Student: Which surface does this nanobody cover on its target, the arsenical resistance operon repressor from Pseudomonadota?

The target sequence: MYSEGTMLDTLTFLKCLAEPTRLNAMLLLQQEGELCVCELTEALGESQPKVSRHLAQLRQCGLLLDSREGQWVYYRLHPELPAWAQGLLREAGLGGNAALAAAKAALGAMANRPGKRCC

The starting nanobody: QVQLVESGGGLVQAGGTLKLSCAASGSTSGIGLMAWYRQAPGKQRELVASIGIYGMTYYADSVKGRFTISKDNAENTLYLRMNSLKPEDTAVYYCKADQILDDEYYEYWGQGTQVTVSS

Here is the predicted structure of the unmutated complex.
């Protein structure tokens, strides 16, 4: 039996975000638009294997997409993420998050930014 | 290990239809996101369509409305129905599957299937 896509529901969305690395990756991507795995790794302060695994979990939830440019892989929020989910992310970003603030500072300090985004 | 085998490519006139299949076999536990990519000569490999474990789909703007991704979860088989084909759709089409198993992330690619659209 074939299946077509189904809509993202609120509980699934929240379950997919209920992990610090995944939450902060989503918040960073909402604010930055598109980041590569090395930018996310530096910003989040985690190992690259751990970050890559969480990005894959977000992709399978339908929250992220990857794009390829040469040998580099970039991530961004799914462009058809529902307005309610985008709103929840926006409000979550307002809630006082020292880890997110540190991640943004680390991202801003990277030597190859804001120019070339790839590591 | 997971093996991905694509089929259904070929030569078709503009305006025609093709249906691609990608069968996943082997140790398929933990397979989540599946996707179709394509690469035309001299171009970067690009995401065409993807489907997550909760059914959220993505389509590149260039194929939206013409292509439909679907998945048979019981058979671990991914499909791409391609309608209203254009010469610009000419490319090698690759199947990709993400696997998350325990604390590890793996990705698998098929060998690709050629789609050629004549004007």
């Amino acid at each position: 039996m074939y299946s077509e896509g189904t809509m993202l529901d609120t509980l699934t969305f929240l379950k997919c975000l209920a992990e610090p690395t995944r939450l902060n990756a989503m918040l960073l991507l909402q604010q930055e638009g598109e980041l590569c795995v090395c930018e996310l790794t530096e910003a989040l302060g985690e190992s690259q294997p751990k970050v890559s695994r969480h990005l894959a979990q977000l992709r399978q939830c339908g929250l992220l997409l990857d794009s390829r440019e040469g040998q580099w892989v970039y991530y961004r929020l799914h462009p058809e993420l529902p307005a309610w989910a985008q709103g929840l992310l926006r409000e979550a970003g307002l809630g006082g998050n020292a880890a997110l603030a540190a991640a943004k500072a680390a991202l801003g300090a990277m030597a190859n930014r804001p120019g070339k985004r790839c590591c | 290990q997971v093996q991905l085998v694509e089929s259904g490519g070929g030569l078709v006139q503009a305006g025609g239809t093709l249906k691609l299949s990608c069968a996943a076999s082997g140790s398929t536990s933990g397979i989540g996101l599946m996707a179709w990519y394509r690469q035309a000569p001299g171009k970067q490999r690009e995401l065409v369509a993807s489907i997550g474990i909760y059914g959220m789909t993505y389509y590149a703007d260039s194929v939206k409305g013409r292509f439909t991704i679907s998945k048979d979860n019981a058979e671990n088989t991914l499909y791409l129905r391609m309608n209203s084909l254009k010469p610009e759709d000419t490319a090698v089409y690759y199947c990709k599957a993400d696997q998350i198993l325990d604390d590890e992330y793996y990705e698998y690619w098929g060998q690709g299937t050629q789609v050629t659209v004549s004007s």

Tutor: It covers the helix carrying the target's Arg53, Ala56, Gln57, Arg59 and Gln60, along with neighbouring strands and loops. Numbering is sequential along each chain, not by an antibody scheme. All structures and all gains or losses in binding here are computed, not measured.

Student: What do the binder mutations G52T and G55N do in CDR2?

Tutor: The mutant is a better predicted binder and becomes the parent sequence. Thr52 rests against the target's Gln60, which glycine only grazed, and Asn55 brushes Glu4, Gly5 and Thr6. The added side chains may improve the fit, although the binder's Ile53 loses a backbone hydrogen bond to Gln60.

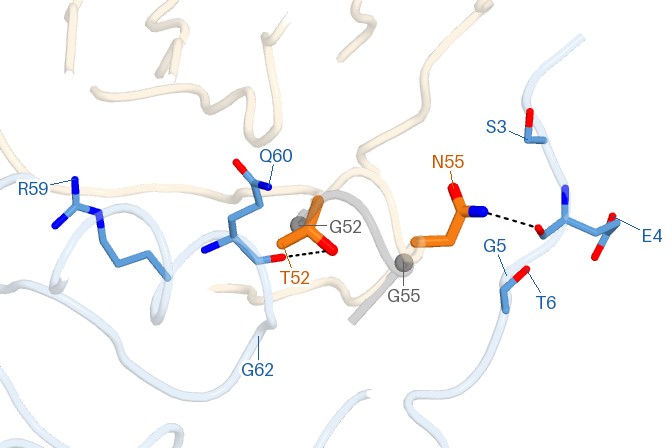
G52T and G55N near the target's Gly5, Thr6 and Gln60, with old side chains gray, new ones orange and target residues blue. Only one of the repeated predictions is pictured each time, with dashes for its possible hydrogen bonds; some don't hold up in repeat predictions, and the text doesn't count them.

Student: What about M56L in CDR2 with I100D in CDR3?

Tutor: Predicted affinity decreases sharply. Met56 lay against the target's Leu8, and Ile100 against Ala56 and Gln57, but the mutant has no reliable placement. Burying aspartate's charge could be costly, though either mutation may be responsible.

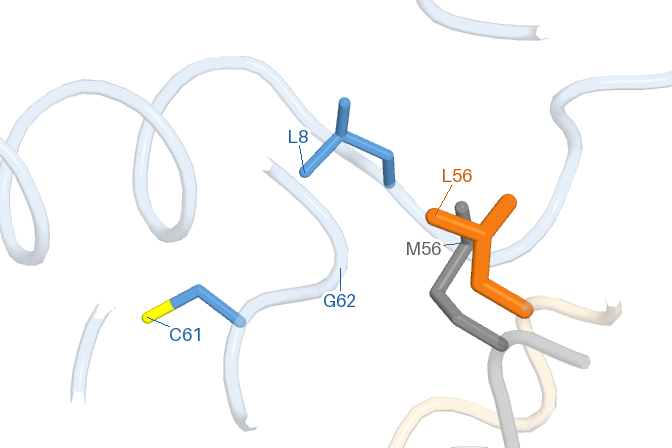
M56L beside the target's Leu8, Cys61 and Gly62.

Student: And Y54F with I100T?

Tutor: This ranks far worse, with no trustworthy pose. Tyr54, only lightly touching the target's Thr6 and Gln60, loses its hydroxyl, while position 100 becomes smaller and more polar. Losing nonpolar cover over the helix is one possible cause.

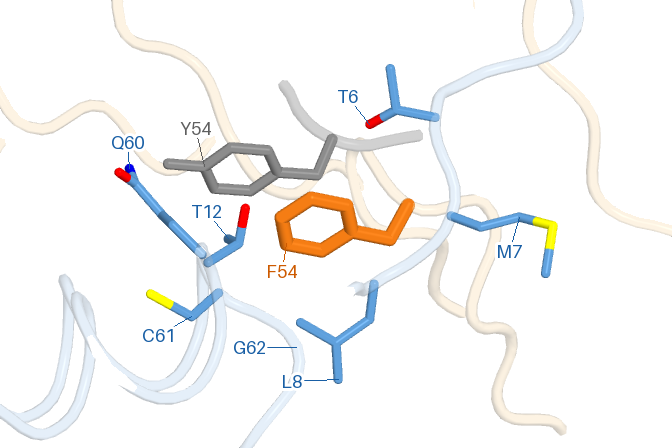
Y54F near the target's Thr6, Leu8 and Gln60.

Student: How does Y54S with I100V compare with the parent sequence?

Tutor: It is a poorer predicted binder. Ser54 only skims the target's Gly5 and Thr6. Val100 keeps Gln57 but exchanges Ala56 for Arg53, and the binder's Ile53 comes away from Gln60. Both side chains shrink, so looser packing is plausible.

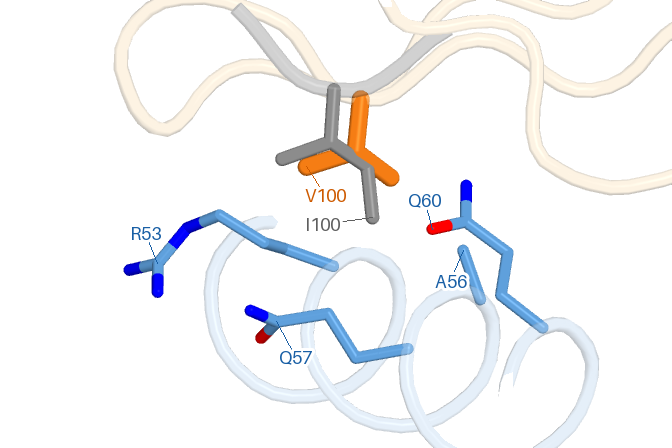
I100V against the target's Arg53, Ala56 and Gln57.

Student: What happens in CDR1 with G32E and L33I?

Tutor: The pair is expected to hurt badly, and no convincing complex emerges. Gly32 sat at the edge of the target's Gln60, and Leu33 leaned on Arg59. Glutamate might crowd the site, or isoleucine's branch might fit poorly.

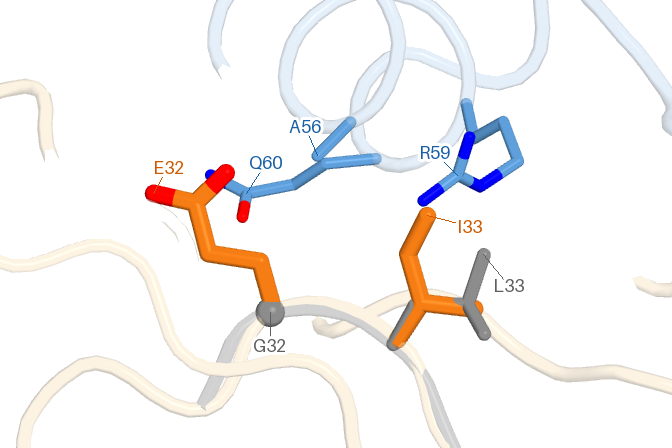
G32E and L33I laid onto the parent sequence's pose, near the target's Ala56, Arg59 and Gln60.

Student: And T57I alone, in CDR2?

Tutor: Predicted affinity increases, so it is carried forward. Thr57 had no stable contact, and Ile57 only grazes the target's His78 and Glu80. The benefit may be indirect: the binder's Met56 now settles against both, and Asp98 gains a backbone hydrogen bond with Gln60. Some contacts go, including the hydrogen bond from framework Tyr37 to the target's Asp66.

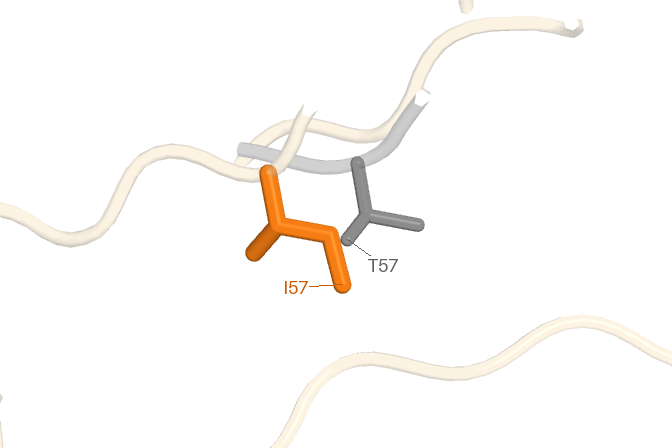
T57I, with no target residue close enough to be drawn.

Student: What comes of Y58D in CDR2 with D98S in CDR3?

Tutor: The mutant ranks much worse. Tyr58 covered the target's Leu65 and Pro79, while Asp98 paired with Arg59 and bonded to Gln60. Ser98 holds nothing steadily. The binder shifts, letting Asp58 form its own salt bridge with Arg59 and hydrogen bonds to Met1 and His78, but Met56 leaves His78 and Glu80. The new polar contacts apparently cannot replace what is lost.

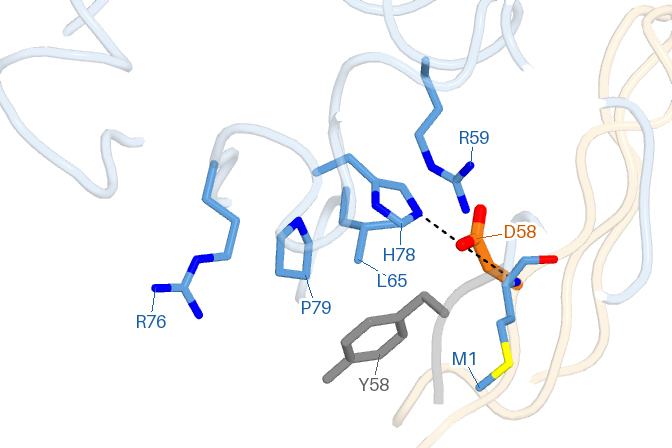
Y58D among the target's Met1, Arg59, Leu65 and His78.

Student: How about D98E with I100L?

Tutor: This is expected to help, and both enter the parent sequence. The longer Glu98 keeps the salt bridge to the target's Arg59 and the bond with Gln60, and also lies along the arginine. Leu100 covers Ala56, Gln57 and Gln60, as isoleucine did. Meanwhile the binder's Tyr54 gains a backbone hydrogen bond with Leu8. The credit cannot be divided between the mutations.

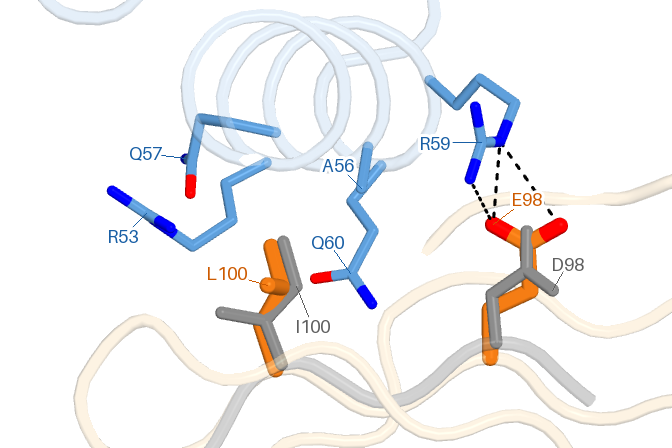
D98E and I100L along the target's Ala56, Gln57, Arg59 and Gln60.

Student: What do G32Y and Y54S do together?

Tutor: They give a far poorer predicted binder, without a dependable pose. Serine removes a ring that by now lies against the target's Leu8, Thr12 and Cys61, while tyrosine adds bulk where Gly32 just reached Gln60. Either could disrupt the fit.

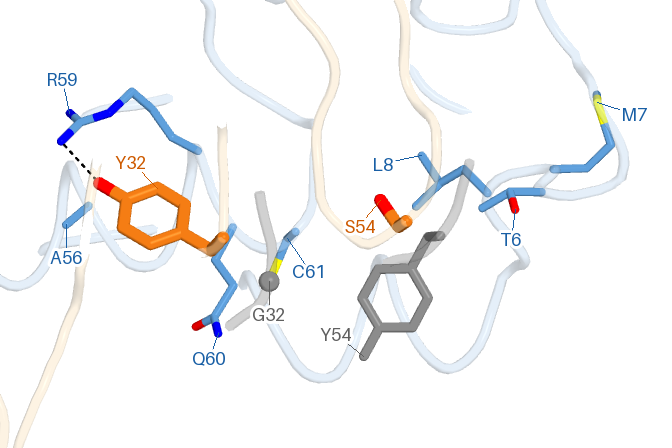
G32Y and Y54S near the target's Leu8, Gln60 and Cys61.

Student: And Y105F, in CDR3?

Tutor: Predicted affinity is essentially unchanged, so Tyr105 stays. Phenylalanine still sits on the target's Ala56 but cannot hydrogen-bond to Arg59. That bond seems dispensable, perhaps because the binder's Glu98 already engages the arginine.

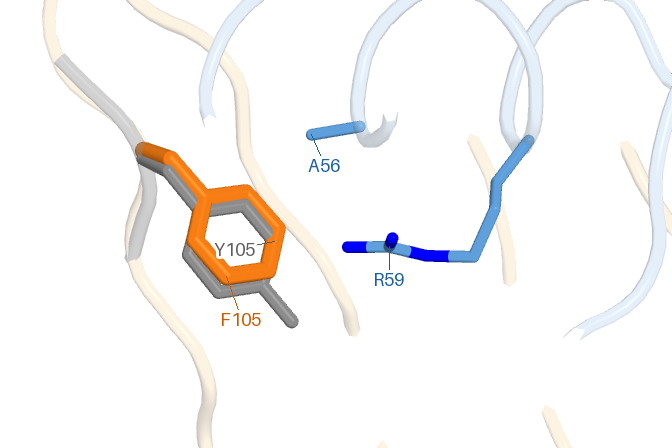
Y105F beside the target's Ala56 and Arg59.

Student: What does T52A do?

Tutor: It ranks worse. Thr52 pressed against the target's Gln60, whereas alanine only skims Arg59 through Gly62. The binder's Ile53 gains contacts with Gln60 and Cys61, including a backbone hydrogen bond, but these apparently do not make up for threonine's fit.

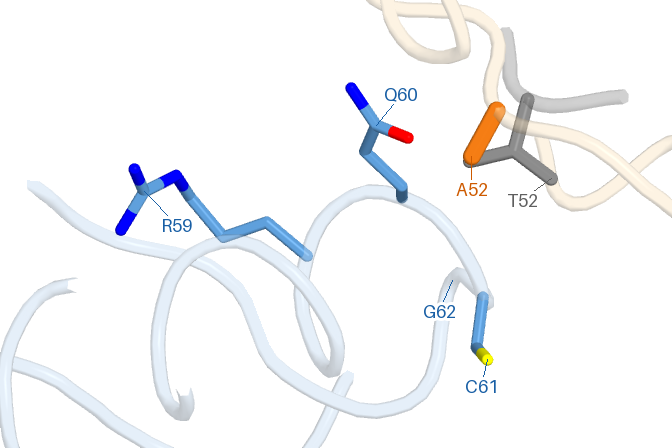
T52A near the target's Arg59, Gln60, Cys61 and Gly62.

Student: Suppose D103N accompanies Y105F?

Tutor: The mutant ranks about level with the parent sequence and is not adopted. Asn103 keeps the backbone hydrogen bond with the target's Arg53 and also rests against it, while Phe105 again loses the bond to Arg59. Since Y105F alone is neutral, the charge at 103 appears unnecessary.

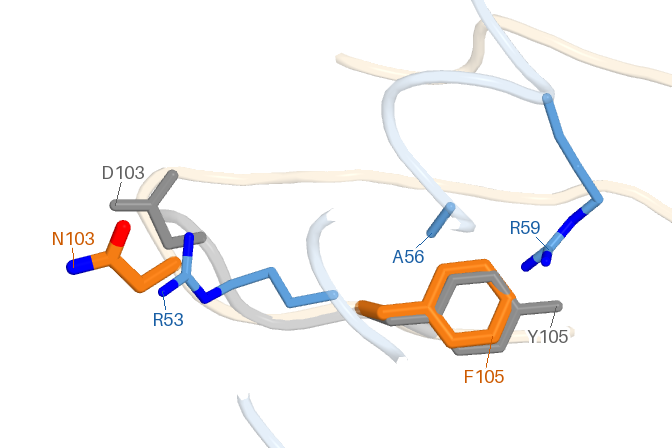
D103N and Y105F by the target's Arg53, Ala56 and Arg59.

Student: What about reverting one position with N55G?

Tutor: That is expected to hurt. Asn55 lightly touched the target's Gly5, Thr6 and Met7, and glycine keeps no lasting contact. The backbone bond between the binder's Tyr54 and the target's Leu8 also disappears, so a side chain at 55 may help hold the loop in place.

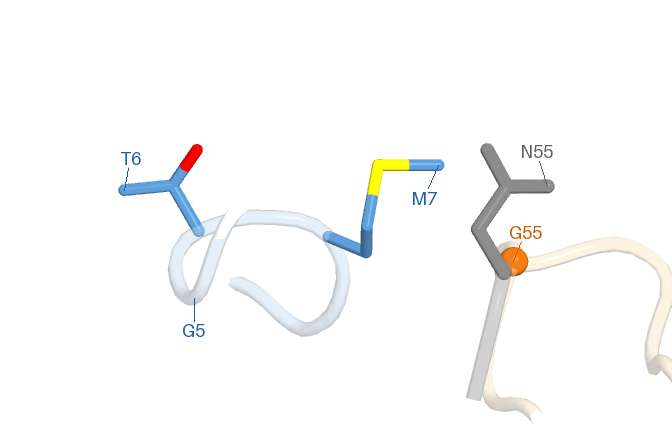
N55G next to the target's Gly5, Thr6 and Met7.

Student: And I53Q, in CDR2, with D103N?

Tutor: Predicted affinity holds roughly steady, and neither is kept. Like isoleucine, Gln53 only brushes the target's Thr6 and Gln60, which may explain why a polar residue is tolerated. Asn103 here loses the hydrogen bond with Arg53, at no evident cost.

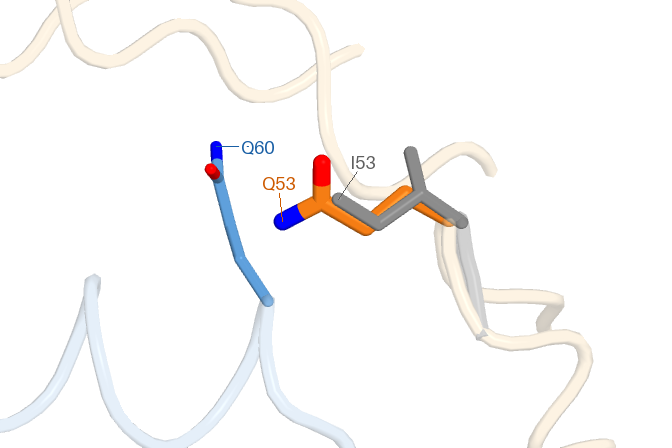
I53Q beside the target's Gln60.

Student: How does N55G fare with M56I?

Tutor: Predicted affinity decreases steeply. Ile56 keeps the target's Leu8 and Gly62 but misses His78 and Glu80, which methionine reached. Gly55 gains a backbone bond with Thr6, yet those from Tyr54 to Leu8 and Glu98 to Gln60 go. The drop exceeds that for N55G alone, suggesting that the shorter, branched isoleucine adds its own penalty.

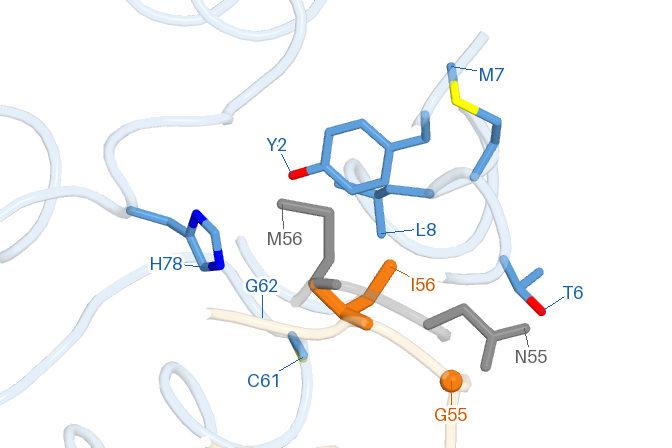
N55G and M56I near the target's Thr6, Leu8, Gly62 and His78.

Student: What about N55H?

Tutor: It is a comparable predicted binder, so Asn55 remains. Histidine lies against the target's Met7, where asparagine made only glancing contact. Having a side chain here seems to matter more than which of these two it is.

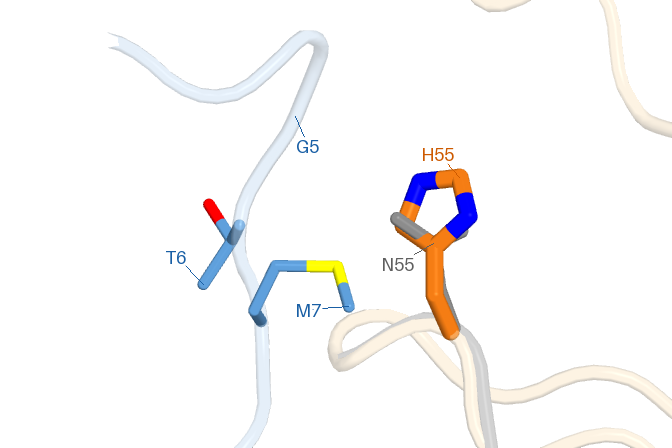
N55H alongside the target's Gly5, Thr6 and Met7.

Student: And M56Y with L100S?

Tutor: This ranks far worse. The binder moves, and Tyr56 keeps the target's Leu8 and Gly62 but trades His78 and Glu80 for Tyr2, Thr6 and Cys61. The binder's Tyr54 loses Thr12, Cys61 and its bond with Leu8. Ser100 offers a hydrogen bond to Gln60 in place of leucine's broad cover. Both packing sites are disturbed, and the new hydrogen bonds do not appear to compensate.

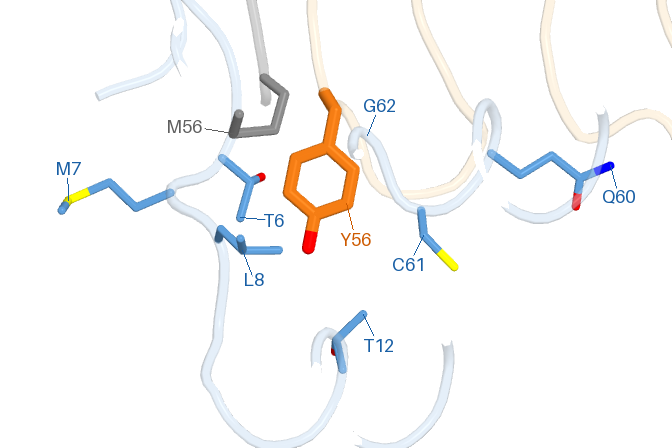
M56Y among the target's Thr6, Leu8, Cys61 and Gly62.

Student: What of M56L with L100Y?

Tutor: The mutant is a much poorer predicted binder and cannot be placed reliably. Leucine may not span the target's Leu8 to Glu80 as methionine did, or tyrosine may be too bulky against Ala56, Gln57 and Gln60.

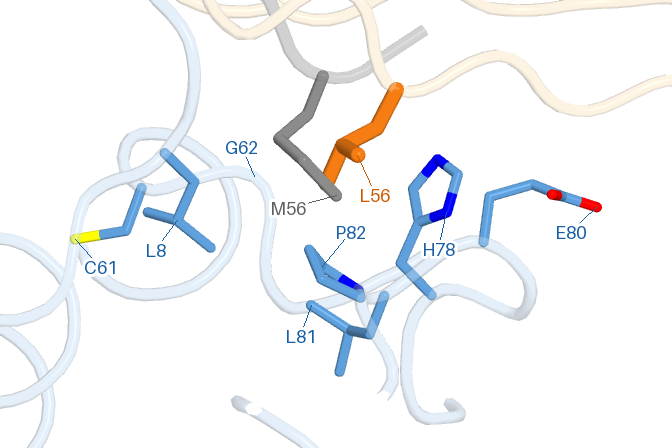
M56L near the target's Leu8, Gly62, His78 and Glu80.

Student: Which design comes out best overall?

Tutor: The one carrying G52T, G55N, T57I, D98E and I100L. It ranks far better than the start, though its predicted interface is only moderately confident.

Its sequence: QVQLVESGGGLVQAGGTLKLSCAASGSTSGIGLMAWYRQAPGKQRELVASITIYNMIYYADSVKGRFTISKDNAENTLYLRMNSLKPEDTAVYYCKAEQLLDDEYYEYWGQGTQVTVSS

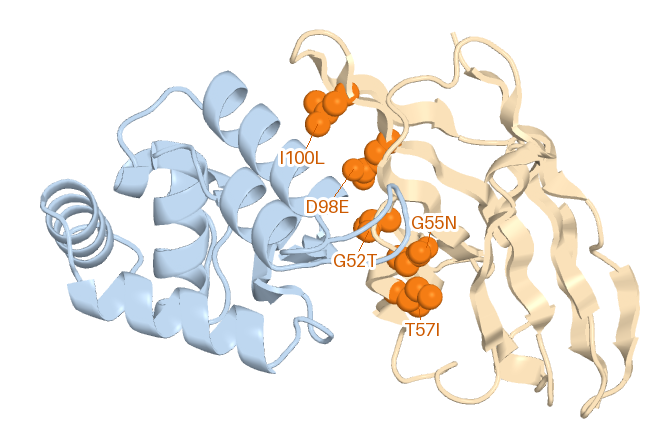
The whole final complex, with the target pale blue, the binder pale orange and side chains that differ from the start as orange spheres.

Student: So what does this target want from a binder?

Tutor: Along the target's helix, the predictions favor an acidic residue at binder position 98 facing Arg59, leucine or isoleucine at 100 over Ala56, Gln57 and Gln60, and threonine at 52 against Gln60. Beside the helix, they favor tyrosine at 54 on Leu8, Thr12 and Cys61, a long, flexible methionine at 56 reaching from Leu8 to His78 and Glu80, and tyrosine at 58 on Leu65 and Pro79. Isoleucine at 57 and asparagine or histidine at 55 seem to support that loop. Position 53, the charge at 103 and the hydroxyl at 105 matter little in the mutants tried.

The predictions disfavor alanine at 52 and glycine at 55. They also suggest avoiding large residues at 32, polar or bulky ones at 100, and replacements for Met56 or the tyrosines at 54 and 58. Those warnings, like the preference for an acid at 98, rest on double mutants and are less certain.